# Editing a minibinder against proteasome subunit beta type-6

A tyrosine sat near the middle of the site on proteasome subunit beta type-6, its ring offering both a broad packing surface and a hydroxyl for hydrogen bonds. Around it lay a mostly helical surface with further tyrosines, nonpolar side chains and some acidic ones.

Target sequence: MEAPEWLDNAVDLGTSIMAVEYDGGVIMGADSRTTTGAYIANRVTNKITPIHERIYCCRSGSAADTQAISDYVRYYLEMHTSELCDEPDVKTAASLFQLLCYSNKNNLMAGIIVAGWDKHQGGSVYNISLGGSMVKQPFAIGGSGSTYIYGYCDSKFKPKMTKDECIEFVQNSLALAMFRDGSSGGVIRLCIIDKNGVERKMIPGNNLPRFWEG

The starting binder had 63 residues and three helices: GEEERERLIERAVELARQGMELMMRGDEDSPEYRRVRREQREVMAQLSKDEKREFFRLLLERR

Backbone model:
């Protein structure tokens, strides 16, 4: 069945995304569902985008322009590394996103979370909002699903969590968002970033915490 | 001299911003984008490491 014209024009990238500092690095997490109205367009989308070896972003909203911005930032971070023989900081990546978002603010309808690990700050999380504001935060949440988890995240977050504590925090937060938000779903994708590298995990929907059942 | 080095850095920033605009418009497959990127690499190859640091500093400044 072909989608109706109004459905094609109303593409919605409903999403639940987050990034969290822990003692030693950051964890980024996202659901995997994309939708067009009530129609699920993709159940296994990877919403966590590499922009450098240990720097990643998550994007929310309905803007194709955020793909172009991500590509551009990746290009300039690669140039930074090759020309200066030194790894860029997470803040440098976030500043490039801020520059591009501000320069395109009339056309941009998305929030962007930038997170990663560098030798100067360790793990760090930057939230870049509509209009190009950049704020460093111990954790950030975004997308349609985030509206359901502000209270949970505020009550459960603690500074200097261990890696395992942070995995549980991110998994439980996203599971709750996916349970409550019809535009979010699929699997949970995690990206664990520290001085030793990047570890990727996928948690299938049938393995989500049981307290979300019922 | 110093003025010539400053012009070279400014040229690099100009080319980087032109590439930025072309990519944002979706023109990254164009002959113009390829030319701009090639010229930028050529200019960057002439800069010292300290001048490349200045290039990145200026690139991130608002116009």

Nothing here was measured: the structures were computed, and the effect of each edit was inferred from a model's assessment of the interface. Each step edited the incumbent, the best binder up to that point.

## Step 1: F56K and R62M

Together, F56K and R62M were predicted to diminish binding greatly. Binder F56, on helix 3, had rested against target M79, H80 and L84, while R62, in the binder's tail, touched target Y102. The variant could not be placed reliably. A charged lysine probably suited the ring's largely nonpolar surroundings poorly, but this step could not separate the edits. Both were discarded.

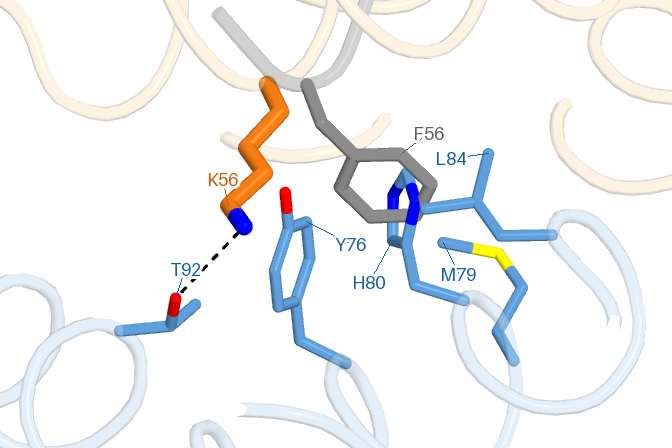
F56K is shown with the old side chain in gray, the new one in orange, and target Y76, M79, H80, L84 and T92 in blue. Only one of the repeated predictions is pictured each time, with dashes for its possible hydrogen bonds; a bond that most other predictions lack is treated as absent in the text.

## Step 2: R37Y and K52R

With R37Y and K52R, the design ranked far lower, and the starting binder remained the incumbent. Binder R37 had lain against target Y75, and binder K52 had formed a salt bridge with target E83. Arginine preserved the charge at 52 but changed its shape, while tyrosine removed the charge at 37. With no dependable model of the complex, neither edit could be singled out.

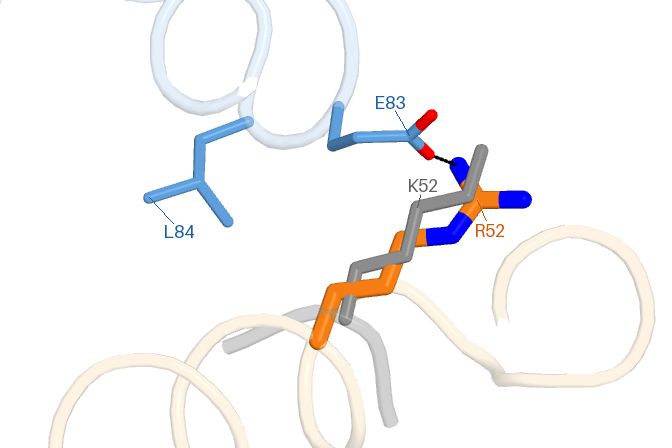
K52R is shown beside target E83 and L84.

## Step 3: R37H

Computed binding went up with R37H. On binder helix 2, histidine retained the arginine's contact with target Y75 and added a hydrogen bond to it. A compact ring that can donate or accept a hydrogen bond plausibly matched the tyrosine better than a long, flexible side chain did. This design became the incumbent.

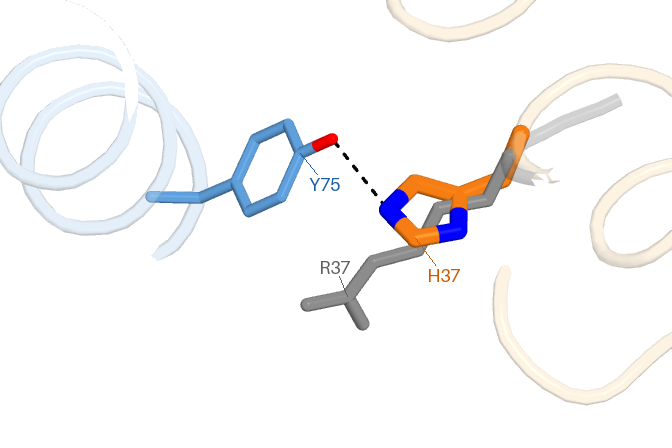
R37H is shown next to target Y75.

## Step 4: R53V

R53V ranked lower and was dropped. Both arginine and valine at this helix 3 position touched target L84, but nearby binder K49 lost its hydrogen bond to the L84 backbone. The short, branched valine, which is less suited to helices, may have shifted this end of the interface.

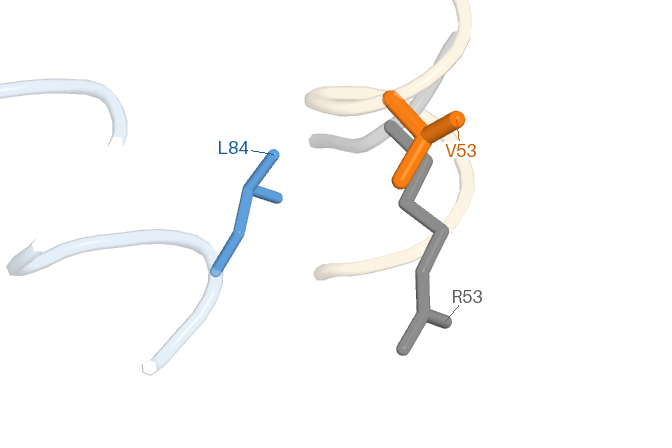
R53V is shown with target L84.

## Step 5: M24L

M24L was predicted to boost binding, and it joined R37H in the incumbent. On binder helix 1, methionine had reached target A68, I69 and N104, whereas leucine met only A68 and I69. The contacts alone did not explain the gain. Leucine has less flexibility to lose than methionine, so it may have settled on this nonpolar patch at a lower cost.

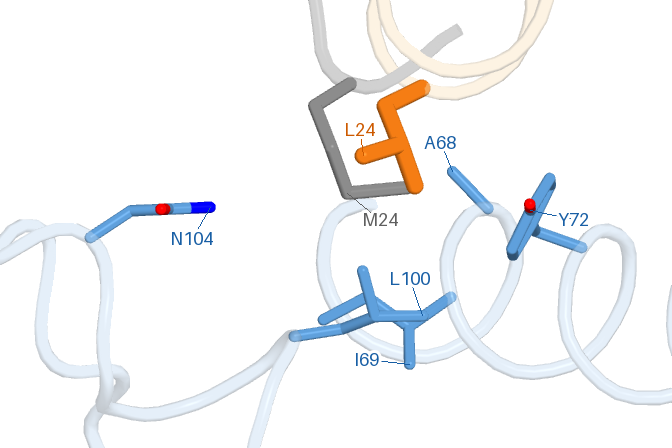
M24L is shown among target A68, I69, Y72, L100 and N104.

## Step 6: F55W and R62Q

Computed binding went down sharply with F55W and R62Q, and neither was kept. In the incumbent, binder F55 leaned on target M79, and binder R62 now lay against target L99. No trustworthy arrangement emerged for the variant. Tryptophan may have been too bulky, or glutamine may have lacked the arginine's reach and charge.

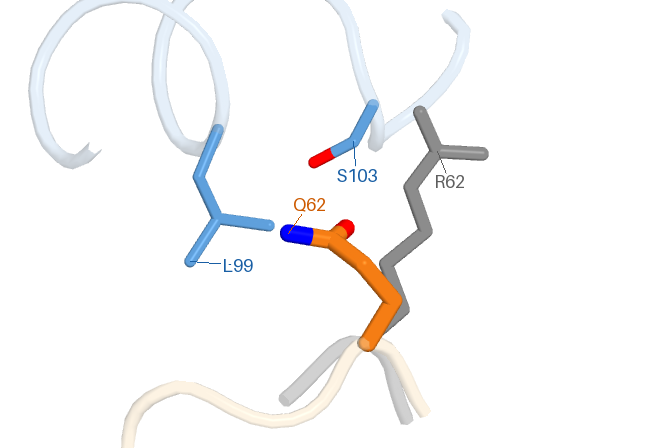
R62Q is shown near target L99 and S103, with the variant laid onto the earlier design's pose.

## Step 7: Y33F

Y33F was predicted to diminish binding, so the incumbent stood. The tyrosine on binder helix 2 had only grazed target Y75, and phenylalanine made fuller contact. Elsewhere, however, binder K49 lost its hydrogen bond to target L84, and the backbone hydrogen bond between binder F56 and target Y76 disappeared. Those distant losses may have outweighed the local gain.

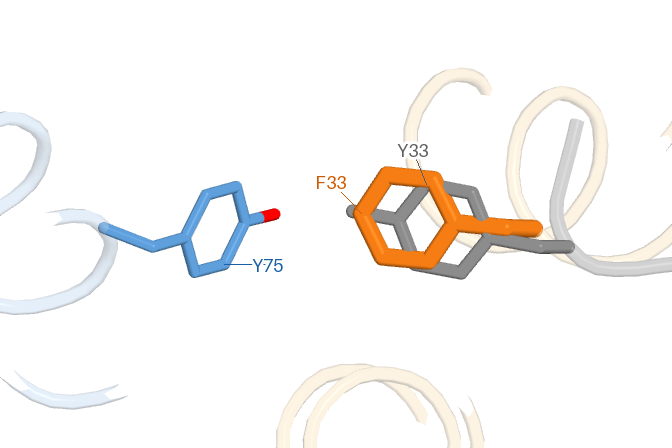
Y33F is shown beside target Y75.

## Step 8: M20V

The M20V variant ranked far lower and was set aside. Methionine on binder helix 1 had lain against target Y72; with valine, the binder's placement became uncertain. Valine was probably too short to reach the ring, and its branching near the backbone may also have weakened the helix.

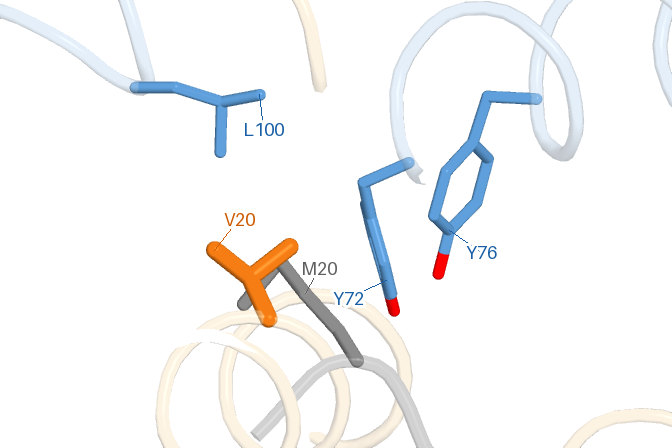
M20V is shown with target Y72, Y76 and L100.

## Step 9: K52H

K52H sent computed binding steeply down and was rejected. Binder K52 had supplied both packing and a salt bridge to target E83, and the variant gave no reliable complex. Histidine is shorter and mostly uncharged at neutral pH, so it probably could not sustain that pairing. Step 2 hinted that charge alone might not suffice either, although its accompanying edit left this open.

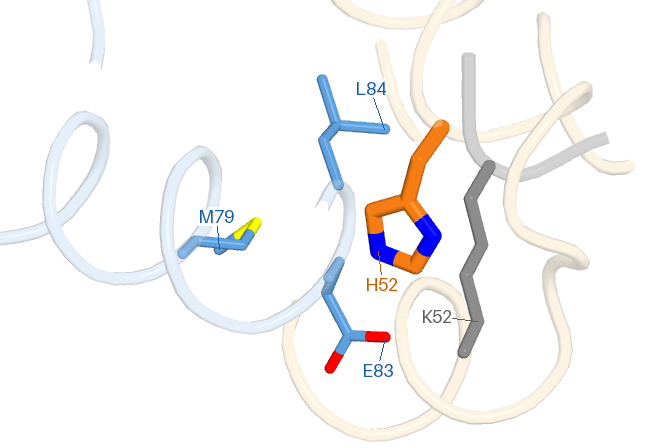
K52H is shown near target M79, E83 and L84.

## Step 10: F56A

F56A was predicted to diminish binding severely, leaving the incumbent unchanged. Binder F56 had nestled among target Y76, M79, H80, E83 and L84, with a backbone hydrogen bond to Y76. The model found no convincing position for the alanine variant. A methyl group could fill little of the ring's space, which suggested that F56 served as an anchor.

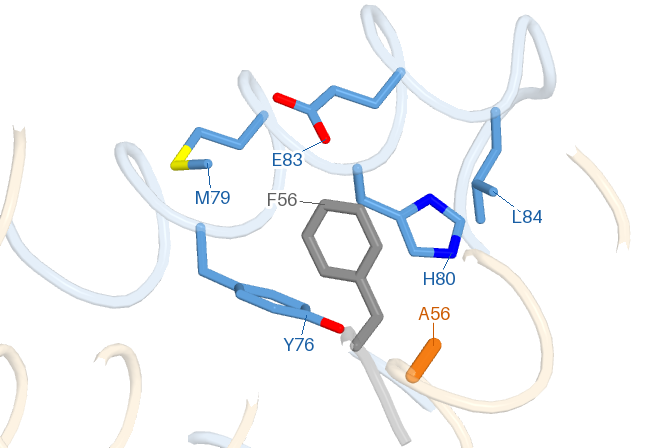
F56A is shown among target Y76, M79, H80, E83 and L84.

## Step 11: L60F and R62Y

The pair L60F and R62Y ranked far lower and was not carried forward. Binder L60 had touched target Y76 and L96, whereas phenylalanine met H80, T92 and L96. Tyrosine at binder position 62 preserved the contact with target L99.

The changes spread further. Binder A16 gained a backbone hydrogen bond to target Y72 and contact with Y76, but binder M23, M44 and K49 lost interactions with target Y75, E83 and L84, respectively. One or both new rings may have pushed the binder into a less favorable seat.

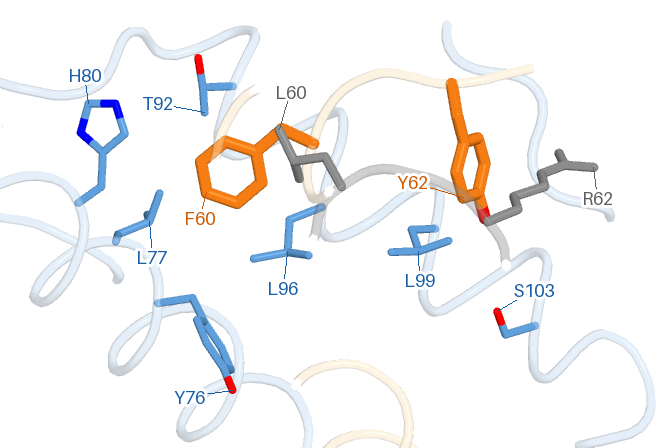
L60F and R62Y are shown with target Y76, L77, H80, T92, L96, L99 and S103.

## Step 12: Y33S

Computed binding fell a long way with Y33S, and the incumbent stayed. Serine made no lasting contact with the target. Binder M23 also lost its contact with target Y75, and binder H37 lost its hydrogen bond to that residue. New interactions of binder A16 with target Y72 and binder L60 with target S95 evidently did not compensate. Although its own contact had been marginal, the ring at 33 may have organized its neighbors around Y75.

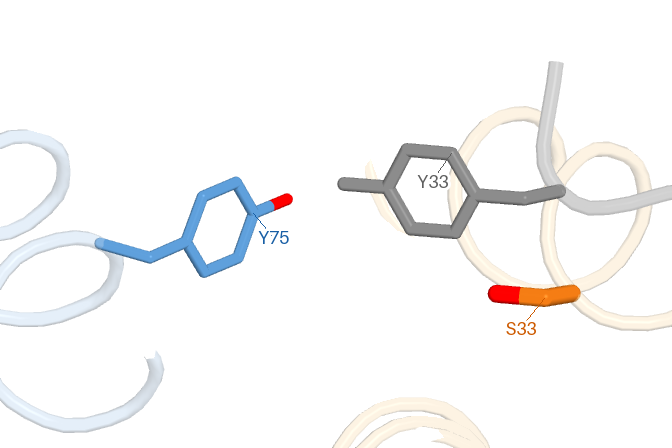
Y33S is shown next to target Y75.

## Step 13: R62P

R62P ranked far below the incumbent and was discarded. Arginine had rested on target L99, but proline held no consistent contact. Binder A16 gained interactions with target Y72 and Y76, and binder M20 reached L99. Meanwhile, binder M23 and M44 parted from target Y75 and E83, and binder F56 lost its backbone hydrogen bond to target Y76. Proline's restricted backbone may have disturbed the end of helix 3 and shifted the whole binder.

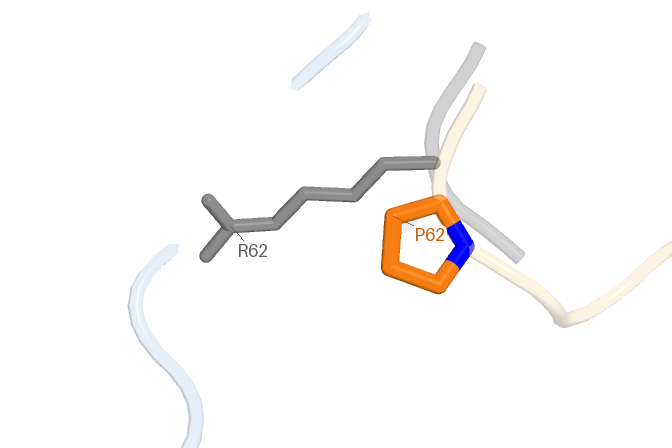
R62P is shown with the old binder laid onto the new pose and no target residue close enough to draw.

## Step 14: F56K

On its own, F56K was predicted to diminish binding greatly, and it was dropped. Without the ring that had spanned the target from Y76 to L84, the binder again had no credible placement. This edit could therefore have accounted for step 1, though the incumbent had since changed. Both small alanine and long, charged lysine had fared poorly, pointing to a need for nonpolar bulk.

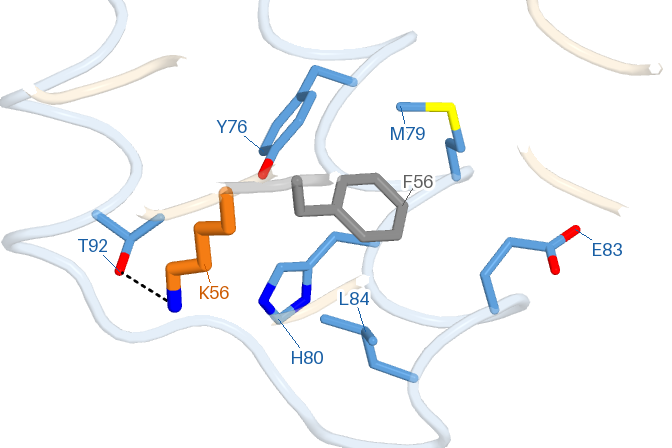
F56K is shown among target Y76, M79, H80, E83, L84 and T92.

## Step 15: M20R and Y33F

Computed binding went up greatly with M20R and Y33F, and both entered the incumbent. Binder R20 kept the methionine's contact with target Y72, added a hydrogen bond to it, and reached target L100. Binder F33 met target Y75 more fully than tyrosine had.

Y33F alone had ranked lower against the same incumbent, so the gain appeared to depend on M20R, either by itself or in cooperation with F33. Unlike valine, arginine offered a long stem for packing and a polar tip, which plausibly suited both aspects of the target tyrosine.

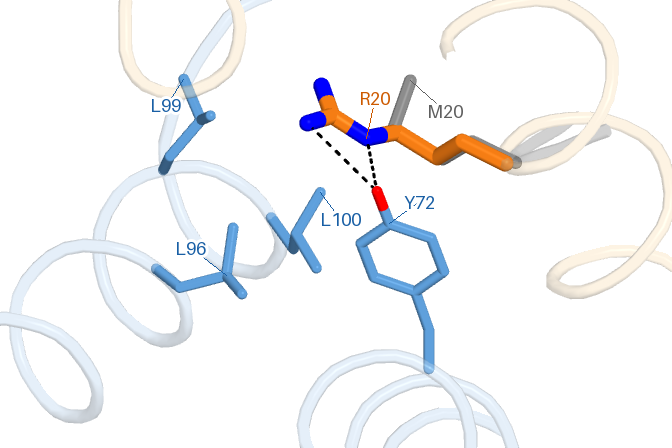
M20R is shown with target Y72, L96, L99 and L100.

## The design with M20R, M24L, Y33F and R37H

The best design overall ranked far higher than the start and had a confidently predicted interface.

Final sequence: GEEERERLIERAVELARQGRELMLRGDEDSPEFRRVHREQREVMAQLSKDEKREFFRLLLERR

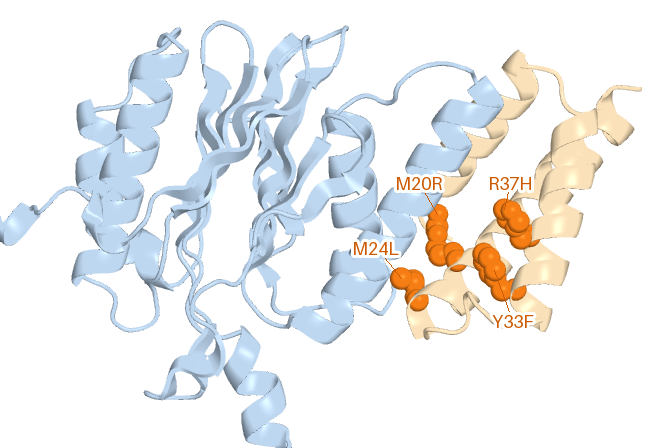
The whole final complex is shown with the target in pale blue, the binder in pale orange, and side chains that differ from the start as orange spheres.

## What this target wanted from a binder

On binder helix 3, the predictions favored a large nonpolar ring at 56, seated among target Y76, M79, H80 and L84, and a lysine at 52 paired with target E83. Binder K49 and R53 met target L84, while binder F55, L59 and L60 extended the nonpolar face across target M79, Y76 and L96.

On the other binder helices, they favored a long hydrogen bond donor at 20 for target Y72, leucine at 24 for target A68 and I69, and histidine at 37 for target Y75. Binder position 33 appeared to need a ring, with phenylalanine favored only alongside R20.

The predictions argued against alanine or lysine at binder position 56, histidine at 52, valine at 20 or 53, serine at 33 and proline at 62. Larger side chains at 55 and 60 also looked risky, although each had been tried only together with an edit at 62.